# Interface mutations in a minibinder against a Streptomycetaceae EF-hand domain-containing protein

Target, an EF-hand domain-containing protein (possibly a single domain of it): MGRNEGPKLTRVVQTCSAHPSQWSAWTADGQYLFLRYRHGEGCVEWHPGPEDDADTAESWNEGLSGLLIEWDDGSGNGVIGLEDFLAAAGLVLAPGALVS

Starting binder: SKKIVEIILKAANYVKKELEILKNGKAKSKEDARARREKAKRLGRLMWKYAAKLEGEEKAQLERLLDEYEDAKKVKKKLERVEKVIAFLEKALN

Predicted starting complex, target first:
């Protein structure tokens, strides 16, 4: 078992299909992740929750949100498929993950 | 809805605060300036996250303004752009 395996995702919901490509995702232990790809730049951020009654601006100020990974592939693209995004981010779907 | 607009507006005001500090030379060091630019960048992504939940022309106009903000490179121009975002959102709350 590799030590650099990223967290496994149990649910992924696309929230924007292009320019940017965006998803909400949750790990097996319930951690919410925000996934975004714009102008060839991808990022994954962890947050307390997706949005309901959450003030994520305050969560950044309080250290309850953070950056897991970001990259720039140099392309200028704003469309990426989920499989390619996850591969670039070092994330994997758990067996039986719900994707919509 | 008004709750989503309020969340975006709060993030936009935090972005404006960071950009004003940078524009006015109030960052305490080169490292502080870098951290403030990164904070503004991440709060900009937050605005996009919530913009995806809006619908219709309100969403389309906000997305155009956010594109202009993210595409601006210099602090002065970014500040001008985020002020347009704020003005749009304040009007939308009325």
């Amino acid at each position: 078992m590799g030590r650099n395996e990223g967290p496994k995702l149990t649910r992924v919901v696309q929230t924007c299909s292009a320019h940017p490509s965006q998803w909400s995702a949750w790990t097996a232990d319930g951690q919410y992740l925000f996934l975004r790809y714009r102008h060839g730049e991808g990022c994954v951020e962890w947050h307390p929750g997706p949005e309901d009654d959450a003030d994520t601006a305050e969560s950044w100020n309080e250290g309850l949100s953070g950056l897991l990974i970001e990259w720039d592939d140099g392309s200028g693209n704003g469309v990426i498929g989920l499989e390619d995004f996850l591969a670039a981010a070092g994330l994997v779907l758990a067996p039986g993950a719900l994707v919509s | 809805s008004k709750k989503i607009v309020e969340i975006i507006l709060k993030a936009a005001n935090y972005v404006k605060k960071e950009l004003e500090i940078l524009k006015n030379g109030k960052a305490k060091s080169k490292e502080d300036a870098r951290a403030r630019r990164e904070k503004a960048k991440r709060l900009g992504r937050l605005m996009w996250k919530y913009a995806a939940k809006l619908e219709g022309e309100e969403k389309a106009q906000l997305e155009r303004l956010l594109d202009e903000y993210e595409d601006a490179k210099k602090v002065k121009k970014k500040l001008e752009r985020v002020e347009k975002v704020i003005a749009f959102l304040e009007k939308a709350l009325n």

All structures and binding effects were computed, and none has been tested experimentally.

## Helix 2 and the flanking helices

In round 1, L46E/D71N likely tied on binding with the starting design, which remained the incumbent. Leu46, on binder helix 2, had rested against target Thr56 and Ala57. Glu46 hydrogen-bonded to target Thr56 and touched Trp60, but lay near the target's like-charged Glu45. On helix 3, Asn71 replaced a salt bridge to target Arg38 with a hydrogen bond. Gains and losses may have cancelled.

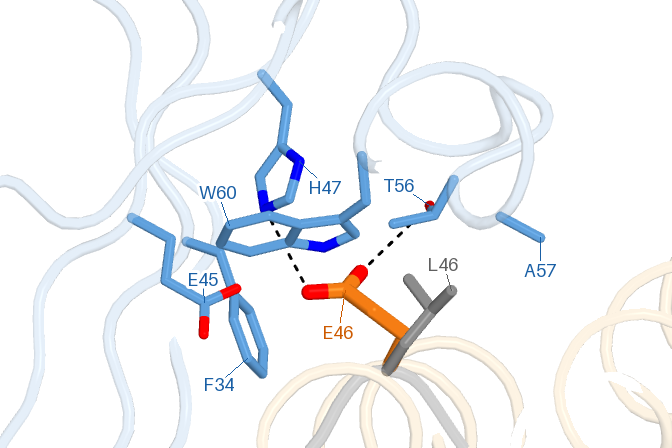
L46E near target Glu45, Thr56, Ala57 and Trp60, with the old side chain gray, the new one orange and target residues blue. In every panel, a dashed line is a polar contact in that particular model; the text counts only contacts that most of the models share.

With Y14R/E70Y included in round 2, the binder was expected to underperform the incumbent. Tyr14, on helix 1, had contacted target Asn61, and binder Glu70 had formed salt bridges with target Arg36 and Arg38. The variant could not be placed reliably; lost charge pairing was a plausible cause, although neither mutation was isolated.

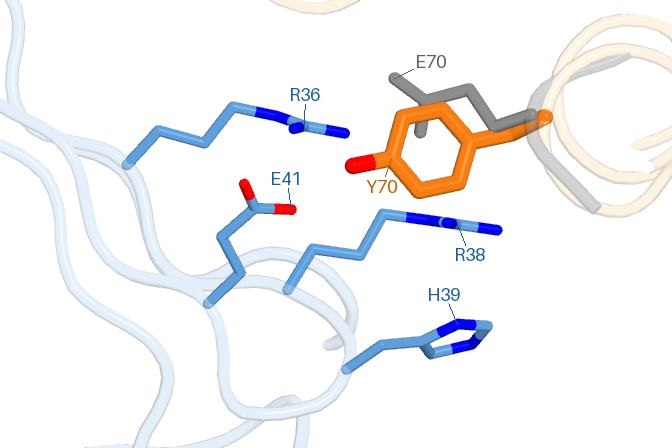
E70Y overlaid on the earlier pose, beside target Arg36 and Arg38.

Once L43A/R45E was introduced in round 3, the predicted interaction weakened. Binder Leu43 had only grazed target Ala57, whereas Arg45 had paired with the target's Glu45 and Glu70. No dependable pose emerged, but reversing the charge facing these acids probably introduced repulsion.

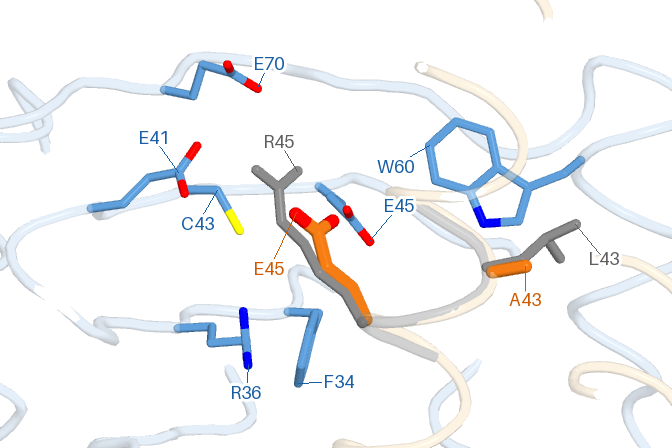
L43A/R45E overlaid on the earlier pose, with target Arg36, Glu45, Trp60 and Glu70.

Against the incumbent, Y14Q/A52S likely drew level on binding in round 4. Gln14 gave up the tyrosine's packing against target Asn61 and only brushed Asp55 and Ala57. Ser52, like the alanine, made marginal contact with target Thr15. Binder Arg45 also lost its bridge to target Glu70, suggesting that neither this bridge nor the tyrosine ring was essential. Neither mutation was kept.

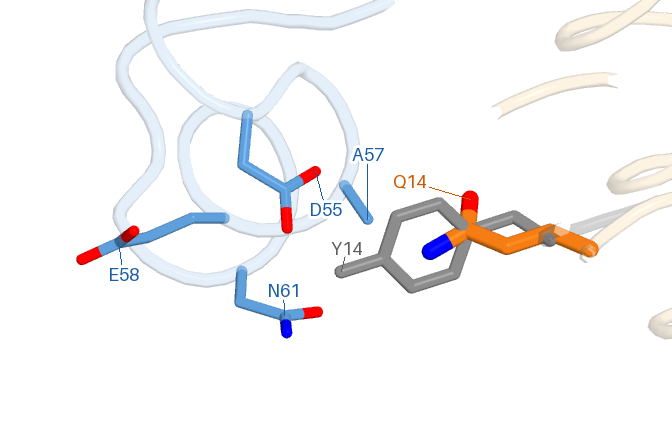
Y14Q beside target Asp55, Ala57, Glu58 and Asn61.

Carrying L43M in round 5, the binder was predicted to track the incumbent closely, and the leucine stayed. Leu43 had scarcely reached target Ala57, so another hydrophobic side chain may have mattered little. The variant's pose was too uncertain to confirm this.

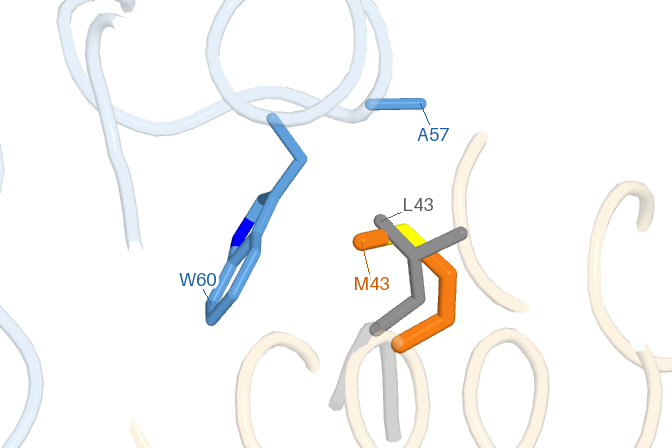
L43M beside target Ala57 and Trp60.

## Around target Trp60 and Arg38

When R42V/A52R was introduced in round 6, modelled binding weakened. Binder Arg42 had lain against target Trp60, and Ala52 had lightly touched target Thr15 and Gln22. Valine may have been too short or arginine too bulky; no reliable structure was available to distinguish these explanations.

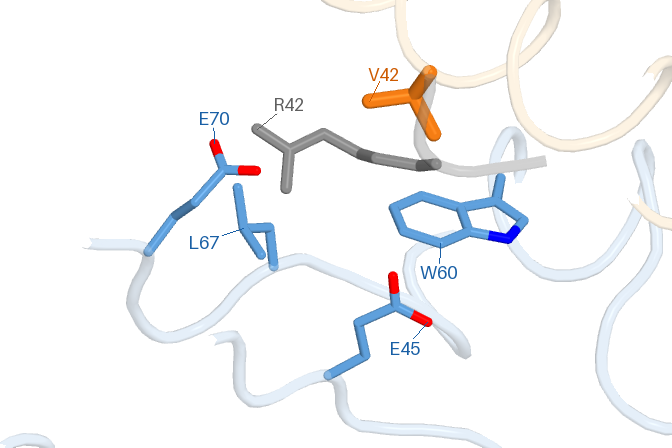
R42V among target Glu45, Trp60, Leu67 and Glu70.

In round 7, R42K/E63R likely won on binding and became the incumbent. Lys42 preserved the packing against target Trp60, added contact with His47, and hydrogen-bonded to the target's Ser65 and the backbone of Trp60 and Gly63. Binder Glu63 had lacked a steady partner, whereas Arg63 hydrogen-bonded to the backbone of target Ala18 and His19. Both new side chains are donors suited to backbone carbonyls, so either could have contributed.

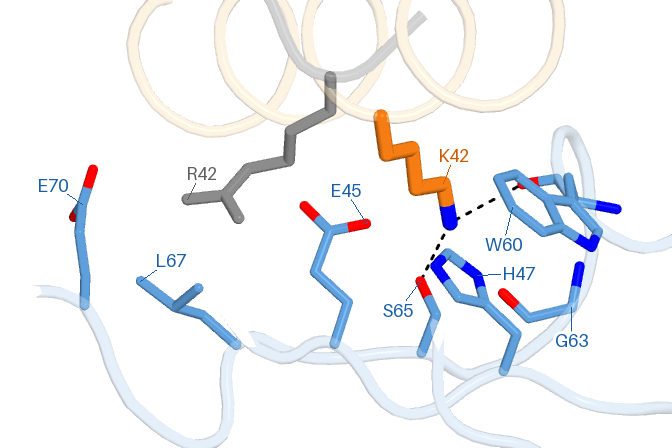
R42K with target His47, Trp60, Gly63 and Ser65.

With K41M/E70V in round 8, the binder was expected to fall far short of the incumbent, and its pose was unresolved. Binder Lys41 had no steady target contact in the incumbent, while binder Glu70 still bridged target Arg36 and Arg38. As in round 2, removal of that carboxylate was the likelier cause.

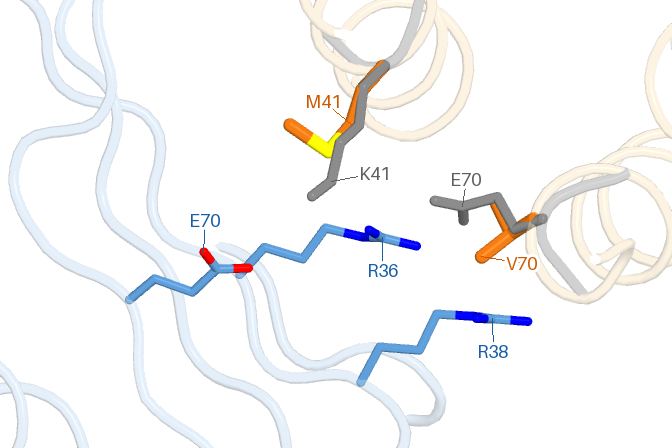
K41M/E70V overlaid on the earlier pose, with target Arg36, Arg38 and Glu70.

Once A11Y was introduced in round 9, the computed interaction weakened. Ala11, on binder helix 1, had just reached target Ala57. The variant had no trustworthy pose, but there may have been too little room for an aromatic ring.

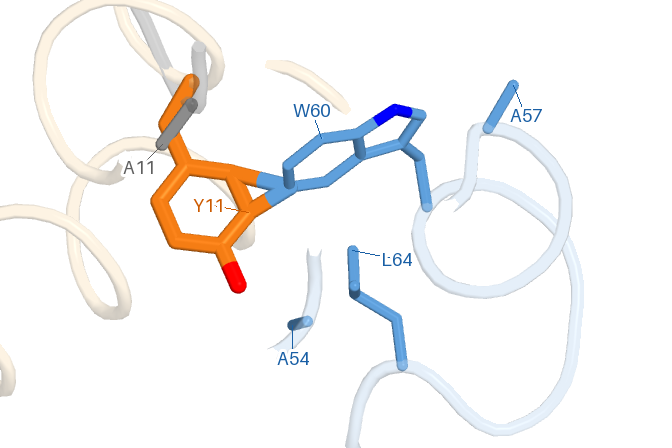
A11Y near target Ala54, Ala57, Trp60 and Leu64.

## The target's aromatic patch and its rim

Against the incumbent, R45L/K49L likely lost heavily on binding in round 10. Binder Arg45 had formed a salt bridge with target Glu45 and packed against Phe34 and Cys43. Binder Lys49 had hydrogen-bonded to target Tyr32 while lying against Tyr32, Phe34 and Trp60. The variant could not be positioned confidently. Leucines offer neither the reach nor the polar ends of these residues, and either loss may have mattered.

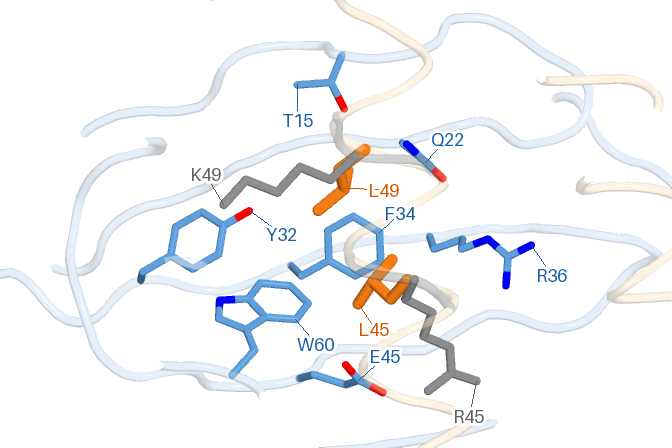
R45L/K49L overlaid on the earlier pose, with target Tyr32, Phe34, Glu45 and Trp60.

With K49M alone in round 11, the binder was predicted to outbind the incumbent by a wide margin, and replaced it. Met49 lost the lysine's hydrogen bond but packed against target Tyr32, Pro50 and Trp60. Binder Trp48 and Tyr50 gained contacts with target Arg36 and Pro50, respectively. Methionine probably suited this hydrophobic patch by retaining a long, flexible chain without burying a charge. Loss of the Lys49 charge was thus unlikely to explain round 10.

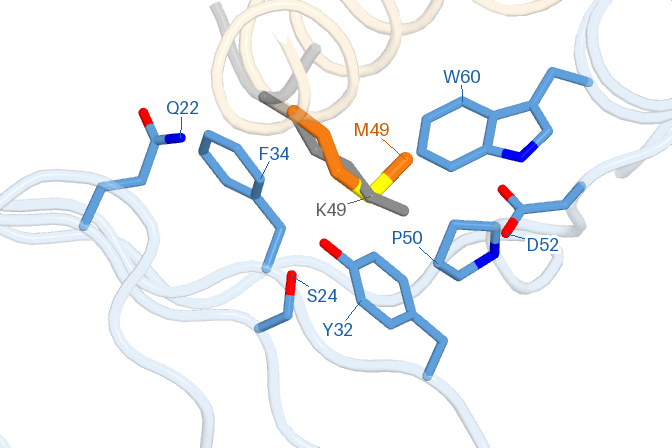
K49M among target Tyr32, Phe34, Pro50 and Trp60.

Once K42T was introduced in round 12, predicted binding weakened sharply, leaving no reliable pose. Lys42 had hydrogen-bonded to the backbone of target Trp60 and Gly63 and contacted Asn61 and Ser65. Threonine, short and branched like the valine of round 6, probably could not span that distance.

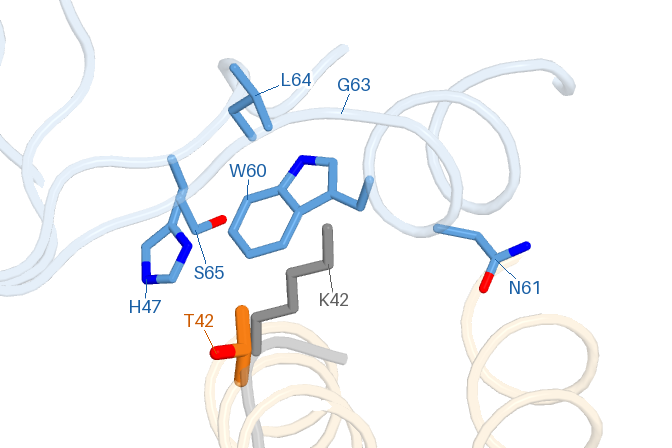
K42T overlaid on the earlier pose, with target Trp60, Asn61, Gly63 and Ser65.

## The target's Pro50 loop and neighboring surfaces

In round 13, Y50K/K53H likely won on binding by a large margin and was carried forward. Tyr50 had packed against target Pro50 and Thr56 and hydrogen-bonded to the Glu51 backbone. Lys50 bonded to the backbone of both target Pro50 and Glu51 and took over the salt bridge to Asp52 from binder Lys53; His53 only skimmed that aspartate. Binder Lys3 and Ile4 also gained packing on this loop. Position 50 may have presented a positive charge to the acidic loop more effectively, although the mutations were not tested separately.

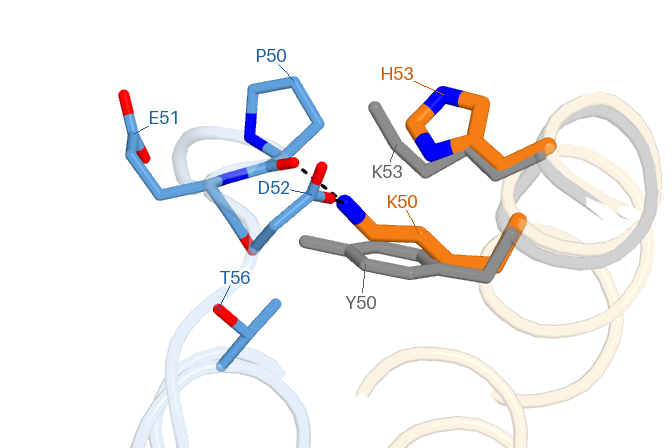
Y50K/K53H beside target Pro50, Glu51, Asp52 and Thr56.

With K39Y/M49T included in round 14, the binder was expected to underperform the incumbent severely. Lys39 had contacted target Asn61, and Met49 had rested against target Pro50 and Trp60. The new pose was uncertain. Small, polar threonine may have left the hydrophobic patch underfilled, but Tyr39 could also have contributed.

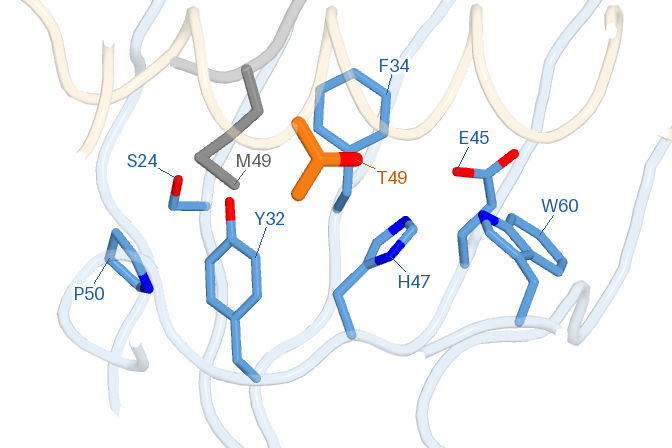
M49T among target Tyr32, Phe34, Pro50 and Trp60.

When A52Q was introduced in round 15, the modelled interaction weakened greatly. Both Ala52 and Gln52 packed against target Thr15, and binder Lys10 even gained a salt bridge to target Glu58, so the contacts did not explain the result. A size limit would fit the tolerated serine and disfavored arginine, although both had accompanied other mutations.

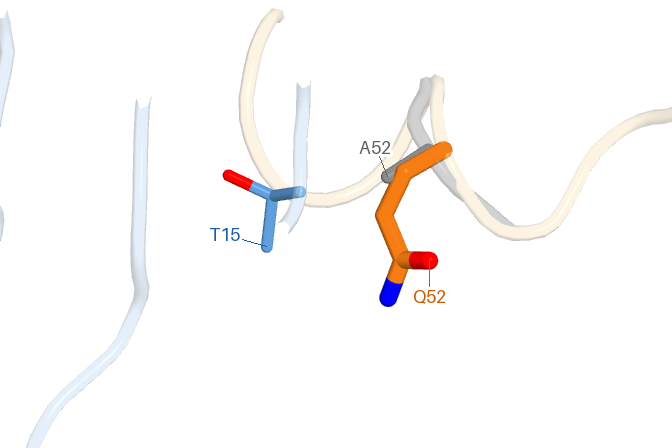
A52Q beside target Thr15.

Against the incumbent, L46H/E70W likely lost heavily on binding in round 16. Leu46 had nestled against target Thr56, Ala57 and Trp60, and binder Glu70 had paired with target Arg36 and Arg38. No credible pose was obtained. Histidine may have disturbed the packing, but position 46 had accepted glutamate in round 1, whereas every variant lacking Glu70 fared worse.

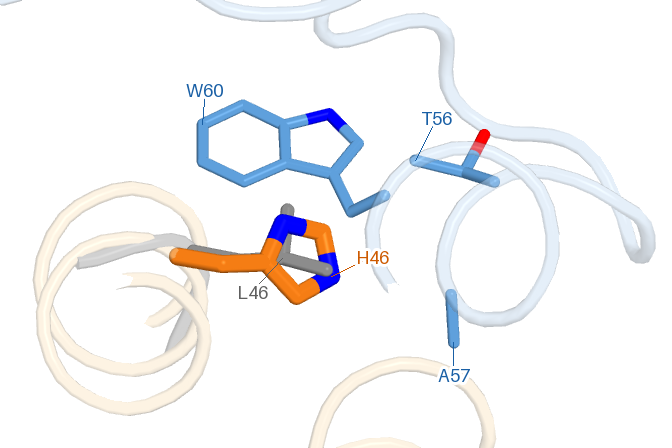
L46H overlaid on the earlier pose, with target Thr56, Ala57 and Trp60.

## The whole interface

The best design came from round 13, carried R42K/K49M/Y50K/K53H/E63R, and was predicted to bind far better than the start.

Final binder: SKKIVEIILKAANYVKKELEILKNGKAKSKEDARARREKAKKLGRLMWMKAAHLEGEEKAQLRRLLDEYEDAKKVKKKLERVEKVIAFLEKALN

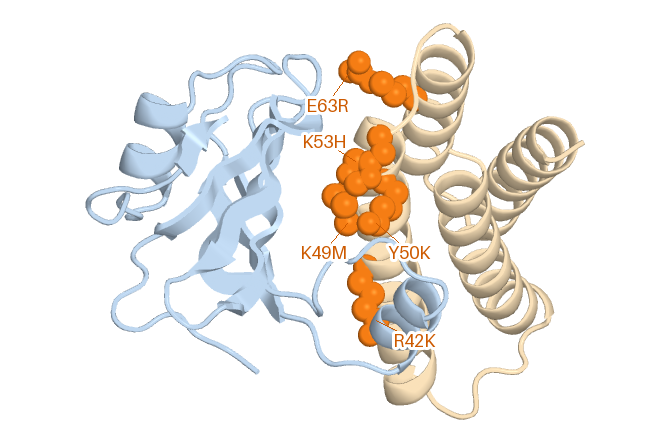
The final complex, with the target pale blue, the binder pale orange and side chains that differ from the start as orange spheres.

The predictions favored an interface centered on binder helix 2. They preferred lysine at position 42, reaching the backbone of target Trp60 and Gly63, and a flexible hydrophobic methionine at 49, against target Pro50 and Trp60. Paired mutations also supported lysine at 50 facing target Asp52, arginine at 45 facing target Glu45, and an acid at 70 facing target Arg36 and Arg38. Binder Asp67 and Asp71 paired with Arg38 as well, while binder Leu43 and Leu46 covered the target's Trp60 helix.

The predictions disfavored bulky side chains at binder positions 11 and 52, short branched ones at 42 and possibly 49, and variants lacking the original charge at 45 or 70.